Substitutions in a nanobody directed against GfV-B65-ORF1

Target, GfV-B65-ORF1 from Ichnoviriform: MIICLSLFFRSSIATMSGHLGGSEWVDKLVADIIACDNELQAYTQLEKIGTDEKIKMATIRAKKEMLIVELRRAVRFWSVVPAYIKDIILSSTM

Starting nanobody (VHH), numbered sequentially along the chain: QVQLQESGGGLVMTGGSLRLSCAVSGRTSSIYAMAWFRQAPGKEREFVSGMFLDDGATYSADSVKDRFTISRDKTKNTVYLQMNSLKPEDTAVYYCAADSSQLAININDESYYNYWGQGTQVTVSS

Computed backbone of the complex, before any changes:
Amino acid sequence: MIICLSLFFRSSIATMSGHLGGSEWVDKLVADIIACDNELQAYTQLEKIGTDEKIKMATIRAKKEMLIVELRRAVRFWSVVPAYIKDIILSSTM
Amino acid sequence: QVQLQESGGGLVMTGGSLRLSCAVSGRTSSIYAMAWFRQAPGKEREFVSGMFLDDGATYSADSVKDRFTISRDKTKNTVYLQMNSLKPEDTAVYYCAADSSQLAININDESYYNYWGQGTQVTVSS
Repeated sequence: MIICLSLFFRSSIATMSGHLGGSEWVDKLVADIIACDNELQAYTQLEKIGTDEKIKMATIRAKKEMLIVELRRAVRFWSVVPAYIKDIILSSTM
Repeated sequence: QVQLQESGGGLVMTGGSLRLSCAVSGRTSSIYAMAWFRQAPGKEREFVSGMFLDDGATYSADSVKDRFTISRDKTKNTVYLQMNSLKPEDTAVYYCAADSSQLAININDESYYNYWGQGTQVTVSS
């Protein structure tokens, strides 16, 4: 298994790396964070959560945390940051 | 529990230079972002320049970006504002501010900063 934290963004970040900055990059980051939340919520619907599911959920949470780091960096110099983006960022650091 | 003390202000001629210092004491390891703001008489306080301390990234307002530089000396717990090519419109009280709560998302929003110095006067004469 490839070390996920150093490479866990290889598919998502690689797709976005050719278009760094701007509102399209931020929109993609937000969409990917929402997708992580949807995947995690799908696991809460299972009757049983075994060791394999717990590992996958932890991987998704680690991916989400890295996406939030990138989102913070993408908006840190914006004049105005929309409230929904602030909510996403602050819920992860508070 | 964080204290900020500005220094380095004074009177300078148009075209001159000053370096402001912001000495930081107390629980300095908790600081996420620092910034300089200024307020001219009769005007609202405005952002000048800021730094995120986790990676050292900086940003300056367009009106000063070619003339002012923010920097940090970690060994002295001091943040600086180097001001070059000063103009009369730069006359203001300059404030150092710090965010110790990781609330700063965009560097220029003064509402994120929970610690403030008392300010130092900069006067640029023609």

All structures and effects on binding described here are computed predictions, and none was measured.

Variant 1. F52Q+N106M was a far poorer predicted binder than the starting design, which remained the baseline. In that design, binder F52 in CDR2 lay against target R76 and F77, while binder N106 in CDR3 hydrogen-bonded to the target backbone at W78 and S79 and touched V81. The variant had no reliable docked structure. Glutamine lacks the aromatic face and methionine the hydrogen-bonding amide, so either substitution could have been responsible.

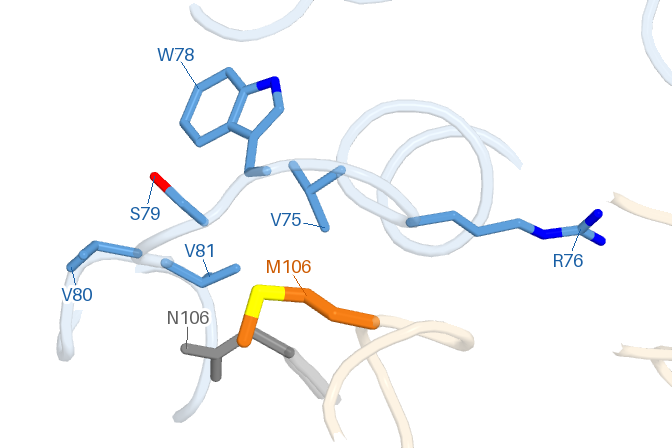
N106M near target V75, R76 and W78 to V81, with the old side chain in gray, the new one in orange and target residues in blue. The close-ups each come from a single predicted structure, whose polar contacts are dashed; only those that persist from model to model count as bonds in the text.

Variant 2. N106Y was predicted to impair binding severely and was discarded. No dependable pose was found, and here a single substitution was enough. The short asparagine amide had bonded to the backbone of the target loop at W78 and S79; a bulky tyrosine ring probably could neither fit the same space nor reproduce those bonds.

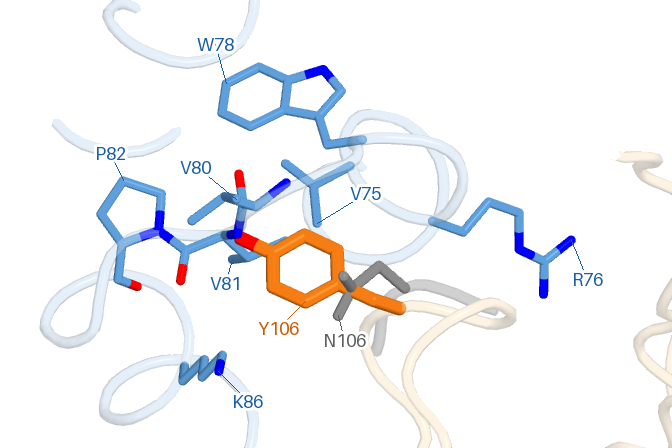
N106Y, with the variant laid onto the earlier design's pose, near target V75, R76, W78, V80, V81, P82 and K86.

Variant 3. T58S+Y59E came out ahead in the prediction and became the baseline. In CDR2, position 58 only grazed target F77 before and after, and E59 lay against that ring as Y59 had. Elsewhere, binder A57 gained contact with target F77, N106 with target R76, and N108 hydrogen-bonded to the backbone of target S79, while binder D54 lost its salt bridge to R76. The benefit may have come from this resettling of the loops, but it could not be assigned to either substitution.

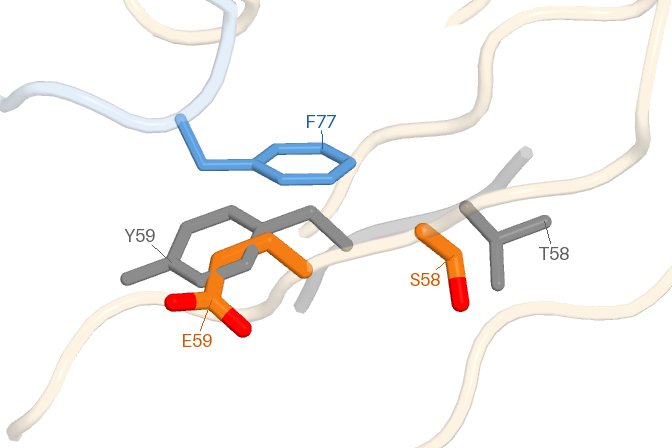
T58S+Y59E beside target F77.

Variant 4. With F52W+E59Y, the modelled interaction became much weaker, and the baseline was kept. Both binder positions had rested on target F77, and F52 also on R76, but the variant could not be placed with confidence. Because Y59 had been compatible with docking in the starting design, crowding by the larger tryptophan seemed the likelier cause, although it was not tested alone.

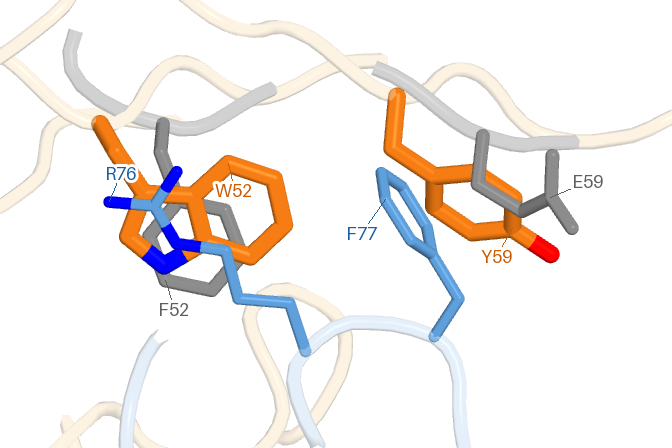
F52W+E59Y beside target R76 and F77.

Variant 5. F52G+D109E was predicted to destabilize the complex greatly and was dropped. Glycine removed the ring that had covered target R76 and F77. In CDR3, glutamate kept the charge with which binder D109 had formed a salt bridge to target K86, but lengthened the side chain. Loss of the ring was the more drastic chemical change, though without a credible pose the two effects could not be separated.

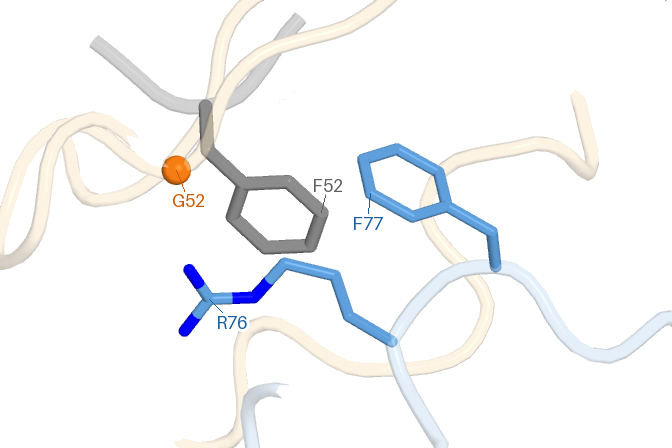
F52G beside target R76 and F77.

Variant 6. A104V was a better predicted binder and was carried forward. This CDR3 position hydrogen-bonded to target R72 through its backbone both before and after, and the only contact change was that binder N106 ceased to lie against target R76. The contacts therefore did not explain the gain. Valine, branched at the β-carbon, may have steadied the loop in its bound shape.

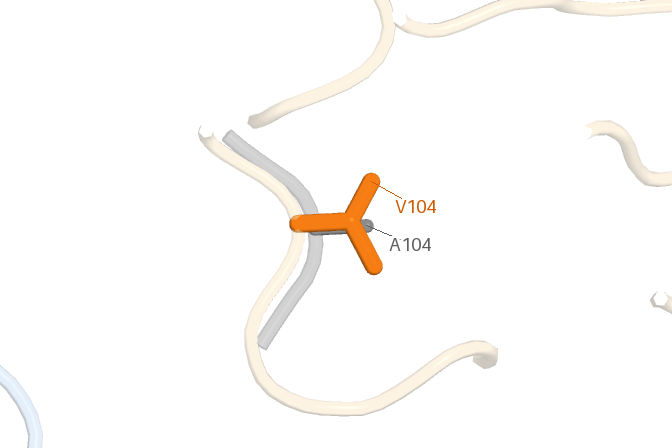
A104V, with no target residue close enough to be drawn.

Variant 7. A57L+E59D left predicted binding about the same, so the baseline stood. Both CDR2 positions contacted target F77 before and after. A larger hydrophobic side chain at 57 and a shorter acid at 59 found no new partners, suggesting that this edge of the interface was tolerant, unless the two effects cancelled.

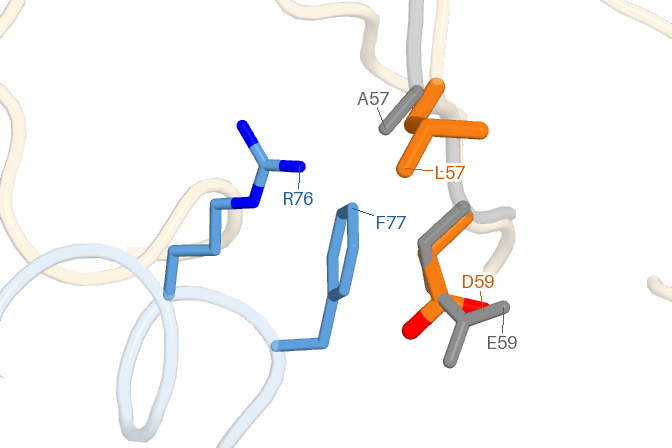
A57L+E59D beside target R76 and F77.

Variant 8. Y112W came out level with the baseline in the prediction and was not retained. Tryptophan at this CDR3 position lay against target K86 and L90, as tyrosine did in the baseline, while the salt bridge from binder D109 to K86 disappeared. The larger ring evidently fitted but brought no net advantage.

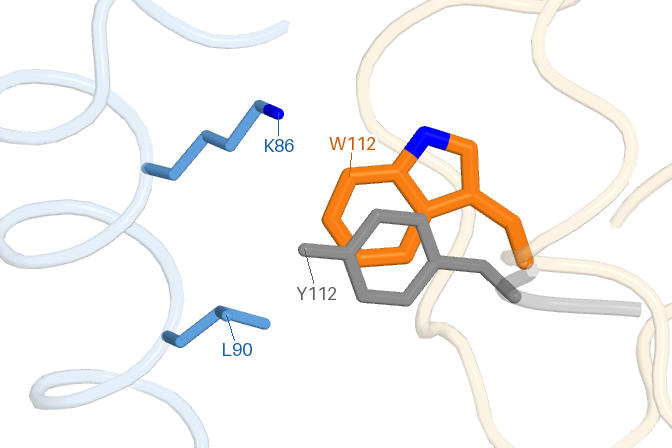
Y112W beside target K86 and L90.

Variant 9. N106R+Y112D fell far behind in the prediction and was set aside. No trustworthy complex was obtained. Arginine replaced the compact amide that had bonded to the target backbone at W78 and S79, and aspartate put a charge where a ring had covered target K86 and L90. The result was consistent with the earlier replacements of N106, although D112 may also have contributed.

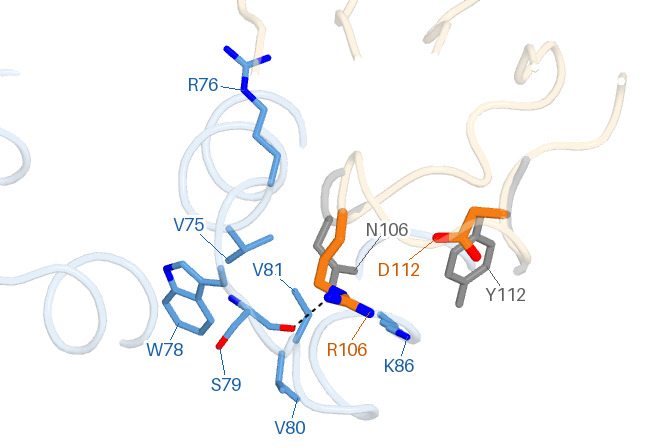
N106R+Y112D near target V75, R76, W78 to V81 and K86.

Variant 10. Y32R+I105N weakened the modelled interaction sharply, leaving the baseline in place. Binder Y32 in CDR1 had only brushed target R72, whereas I105 in CDR3 had nestled among target V81, I89, L90 and K86, a largely nonpolar patch. The variant did not dock convincingly. A polar amide in that patch was a plausible cause, but the new arginine might also have been repelled by target R72.

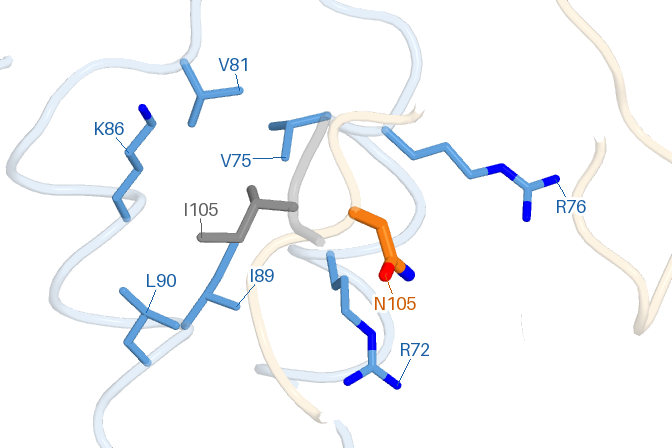
I105N near target R72, V75, R76, V81, K86, I89 and L90.

Variant 11. I105V+Y112S was predicted to improve binding and became the baseline. Valine, one methylene smaller but still β-branched, kept the contacts with target V81, K86, I89 and L90. Serine at 112 made no persistent contact with the target, and binder N108 no longer packed against target S79. An aromatic ring at 112 was thus dispensable in this setting. The lost contacts did not account for the gain, and neither substitution was examined alone.

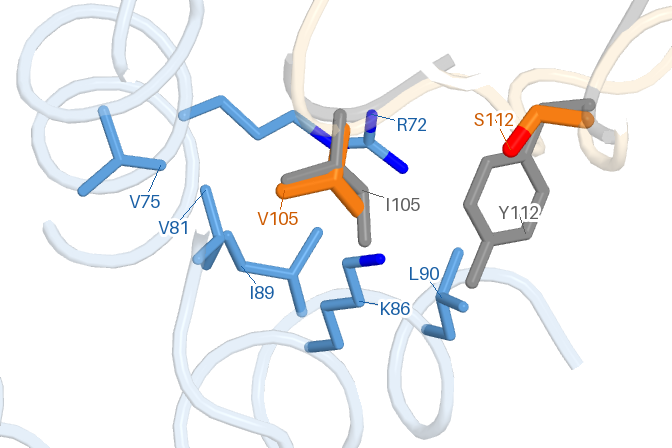
I105V+Y112S near target R72, V75, V81, K86, I89 and L90.

Variant 12. Y32L+V105L was a much poorer predicted binder and was not kept. Binder Y32 had again been marginal to target R72, while V105 had occupied the patch around target V81, I89 and L90. No reliable pose emerged. Leucine is as hydrophobic as the isoleucine tolerated earlier but branches farther from the backbone, so shape may have mattered. However, this variant and variant 10 both removed Y32, and a role for that residue in supporting the loops could not be excluded.

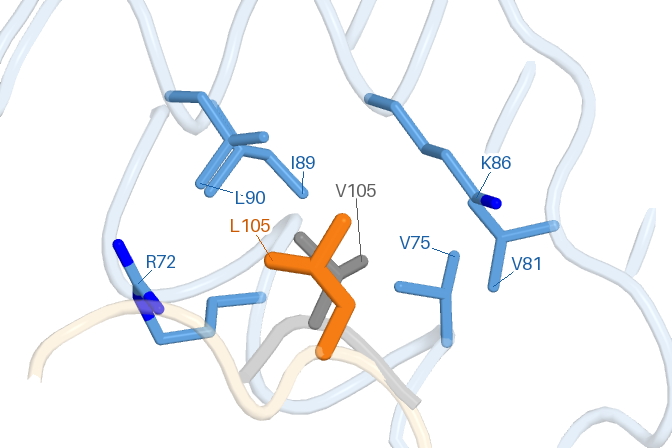
V105L near target R72, V75, V81, K86, I89 and L90.

Variant 13. V105W was predicted to destabilize the complex severely, and valine was retained. The substitution alone was sufficient to abolish confident docking. The space bounded by target V81, K86, I89 and L90 was probably too small for an indole ring, which indicated that hydrophobicity was not enough at this position.

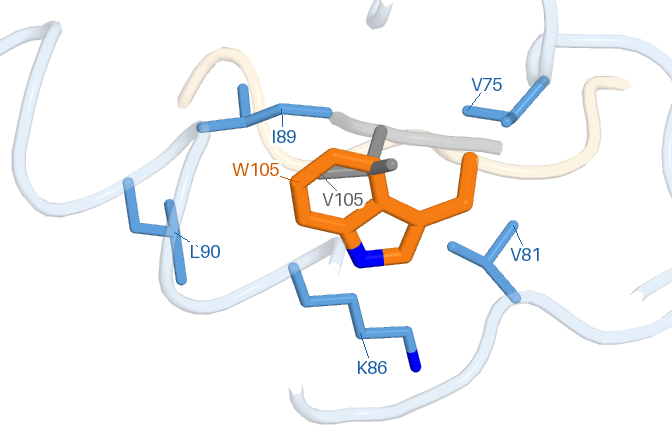
V105W near target V75, V81, K86, I89 and L90.

Variant 14. F52Y+V104T came out behind in the prediction and was not adopted. Y52 still lay against target R76 and F77 and added a hydrogen bond to the R76 backbone, while T104 kept its backbone bond to target R72. Binder D54 also regained its salt bridge to R76, and N108 its packing on target S79. These added contacts did not explain the decline. Each substitution introduced a hydroxyl in place of a nonpolar surface, and the cost of shielding one or both from water may have outweighed the new bonds.

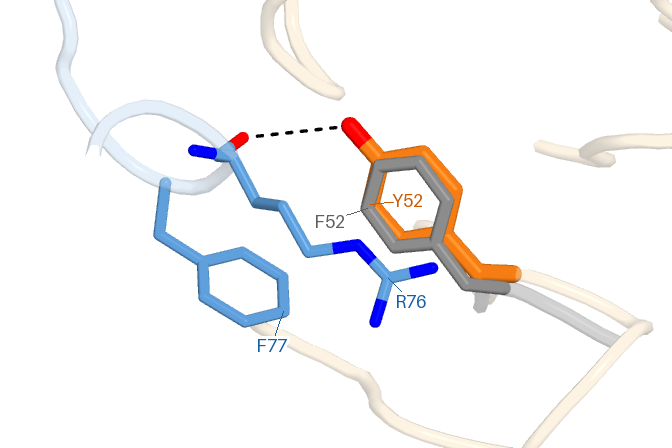
F52Y beside target R76 and F77.

Variant 15. A57E made no appreciable difference to the modelled interaction, and the baseline was unchanged. Glutamate kept the contact with target F77 and formed a salt bridge to target R76. The binder's D54 bridge to R76 and N108 packing on target S79 also returned. Since binder D55 already paired with R76 in the baseline, further acids around that arginine probably had little to add.

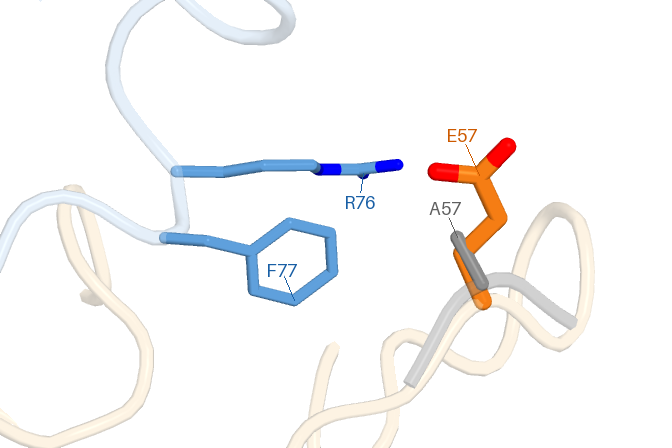
A57E beside target R76 and F77.

Variant 16. I107V was neutral for predicted binding and was not carried forward. Either residue at this CDR3 position formed a backbone-to-backbone hydrogen bond with target R76 and lay against F77, and the variant also restored packing of binder N108 on target S79. The main-chain bond and a branched nonpolar side chain appeared sufficient, with or without the extra methylene.

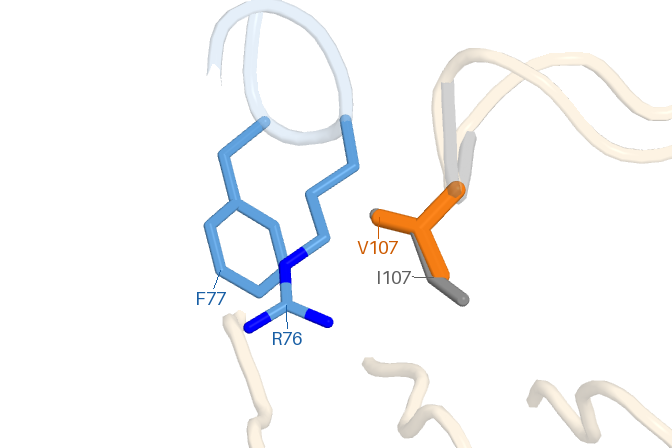
I107V beside target R76 and F77.

The best design overall was variant 11, carrying T58S+Y59E+A104V+I105V+Y112S. It was a far better predicted binder than the starting nanobody and had a confidently modelled interface.

Final design: QVQLQESGGGLVMTGGSLRLSCAVSGRTSSIYAMAWFRQAPGKEREFVSGMFLDDGASESADSVKDRFTISRDKTKNTVYLQMNSLKPEDTAVYYCAADSSQLVVNINDESSYNYWGQGTQVTVSS

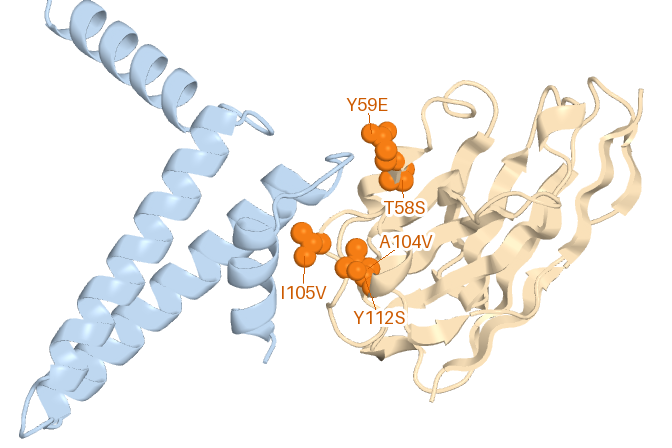
The final complex, with the target in pale blue, the binder in pale orange and side chains that differ from the start as orange spheres.

The predictions favored a close fit of CDR3 against the target loop from F77 to V81 and its flanking helices. Binder position 105 was best served by a compact, β-branched hydrophobic residue against target V81, K86, I89 and L90. Position 106 favored asparagine, which in the final design bonded to the target S79 backbone, as did N108. Isoleucine or valine suited position 107 against target F77, and valine was preferred to alanine at 104. The binder backbone supplied bonds from Q102 and V104 to target R72 and from I107 to target R76.

In CDR2, the predictions favored keeping phenylalanine at 52 against target R76 and F77, since every variant replacing it fared worse, albeit always with a second substitution. Acidic binder residues D55 and D109 complemented target R76 and K86, respectively, and positions 57, 59 and 112 accepted varied side chains. The changes to avoid were large rings at 105 or 106 and, on the less certain evidence of paired substitutions, leucine or asparagine at 105 and methionine or arginine at 106. Enlarging the ring at 112 or adding another salt bridge to target R76 offered no predicted benefit.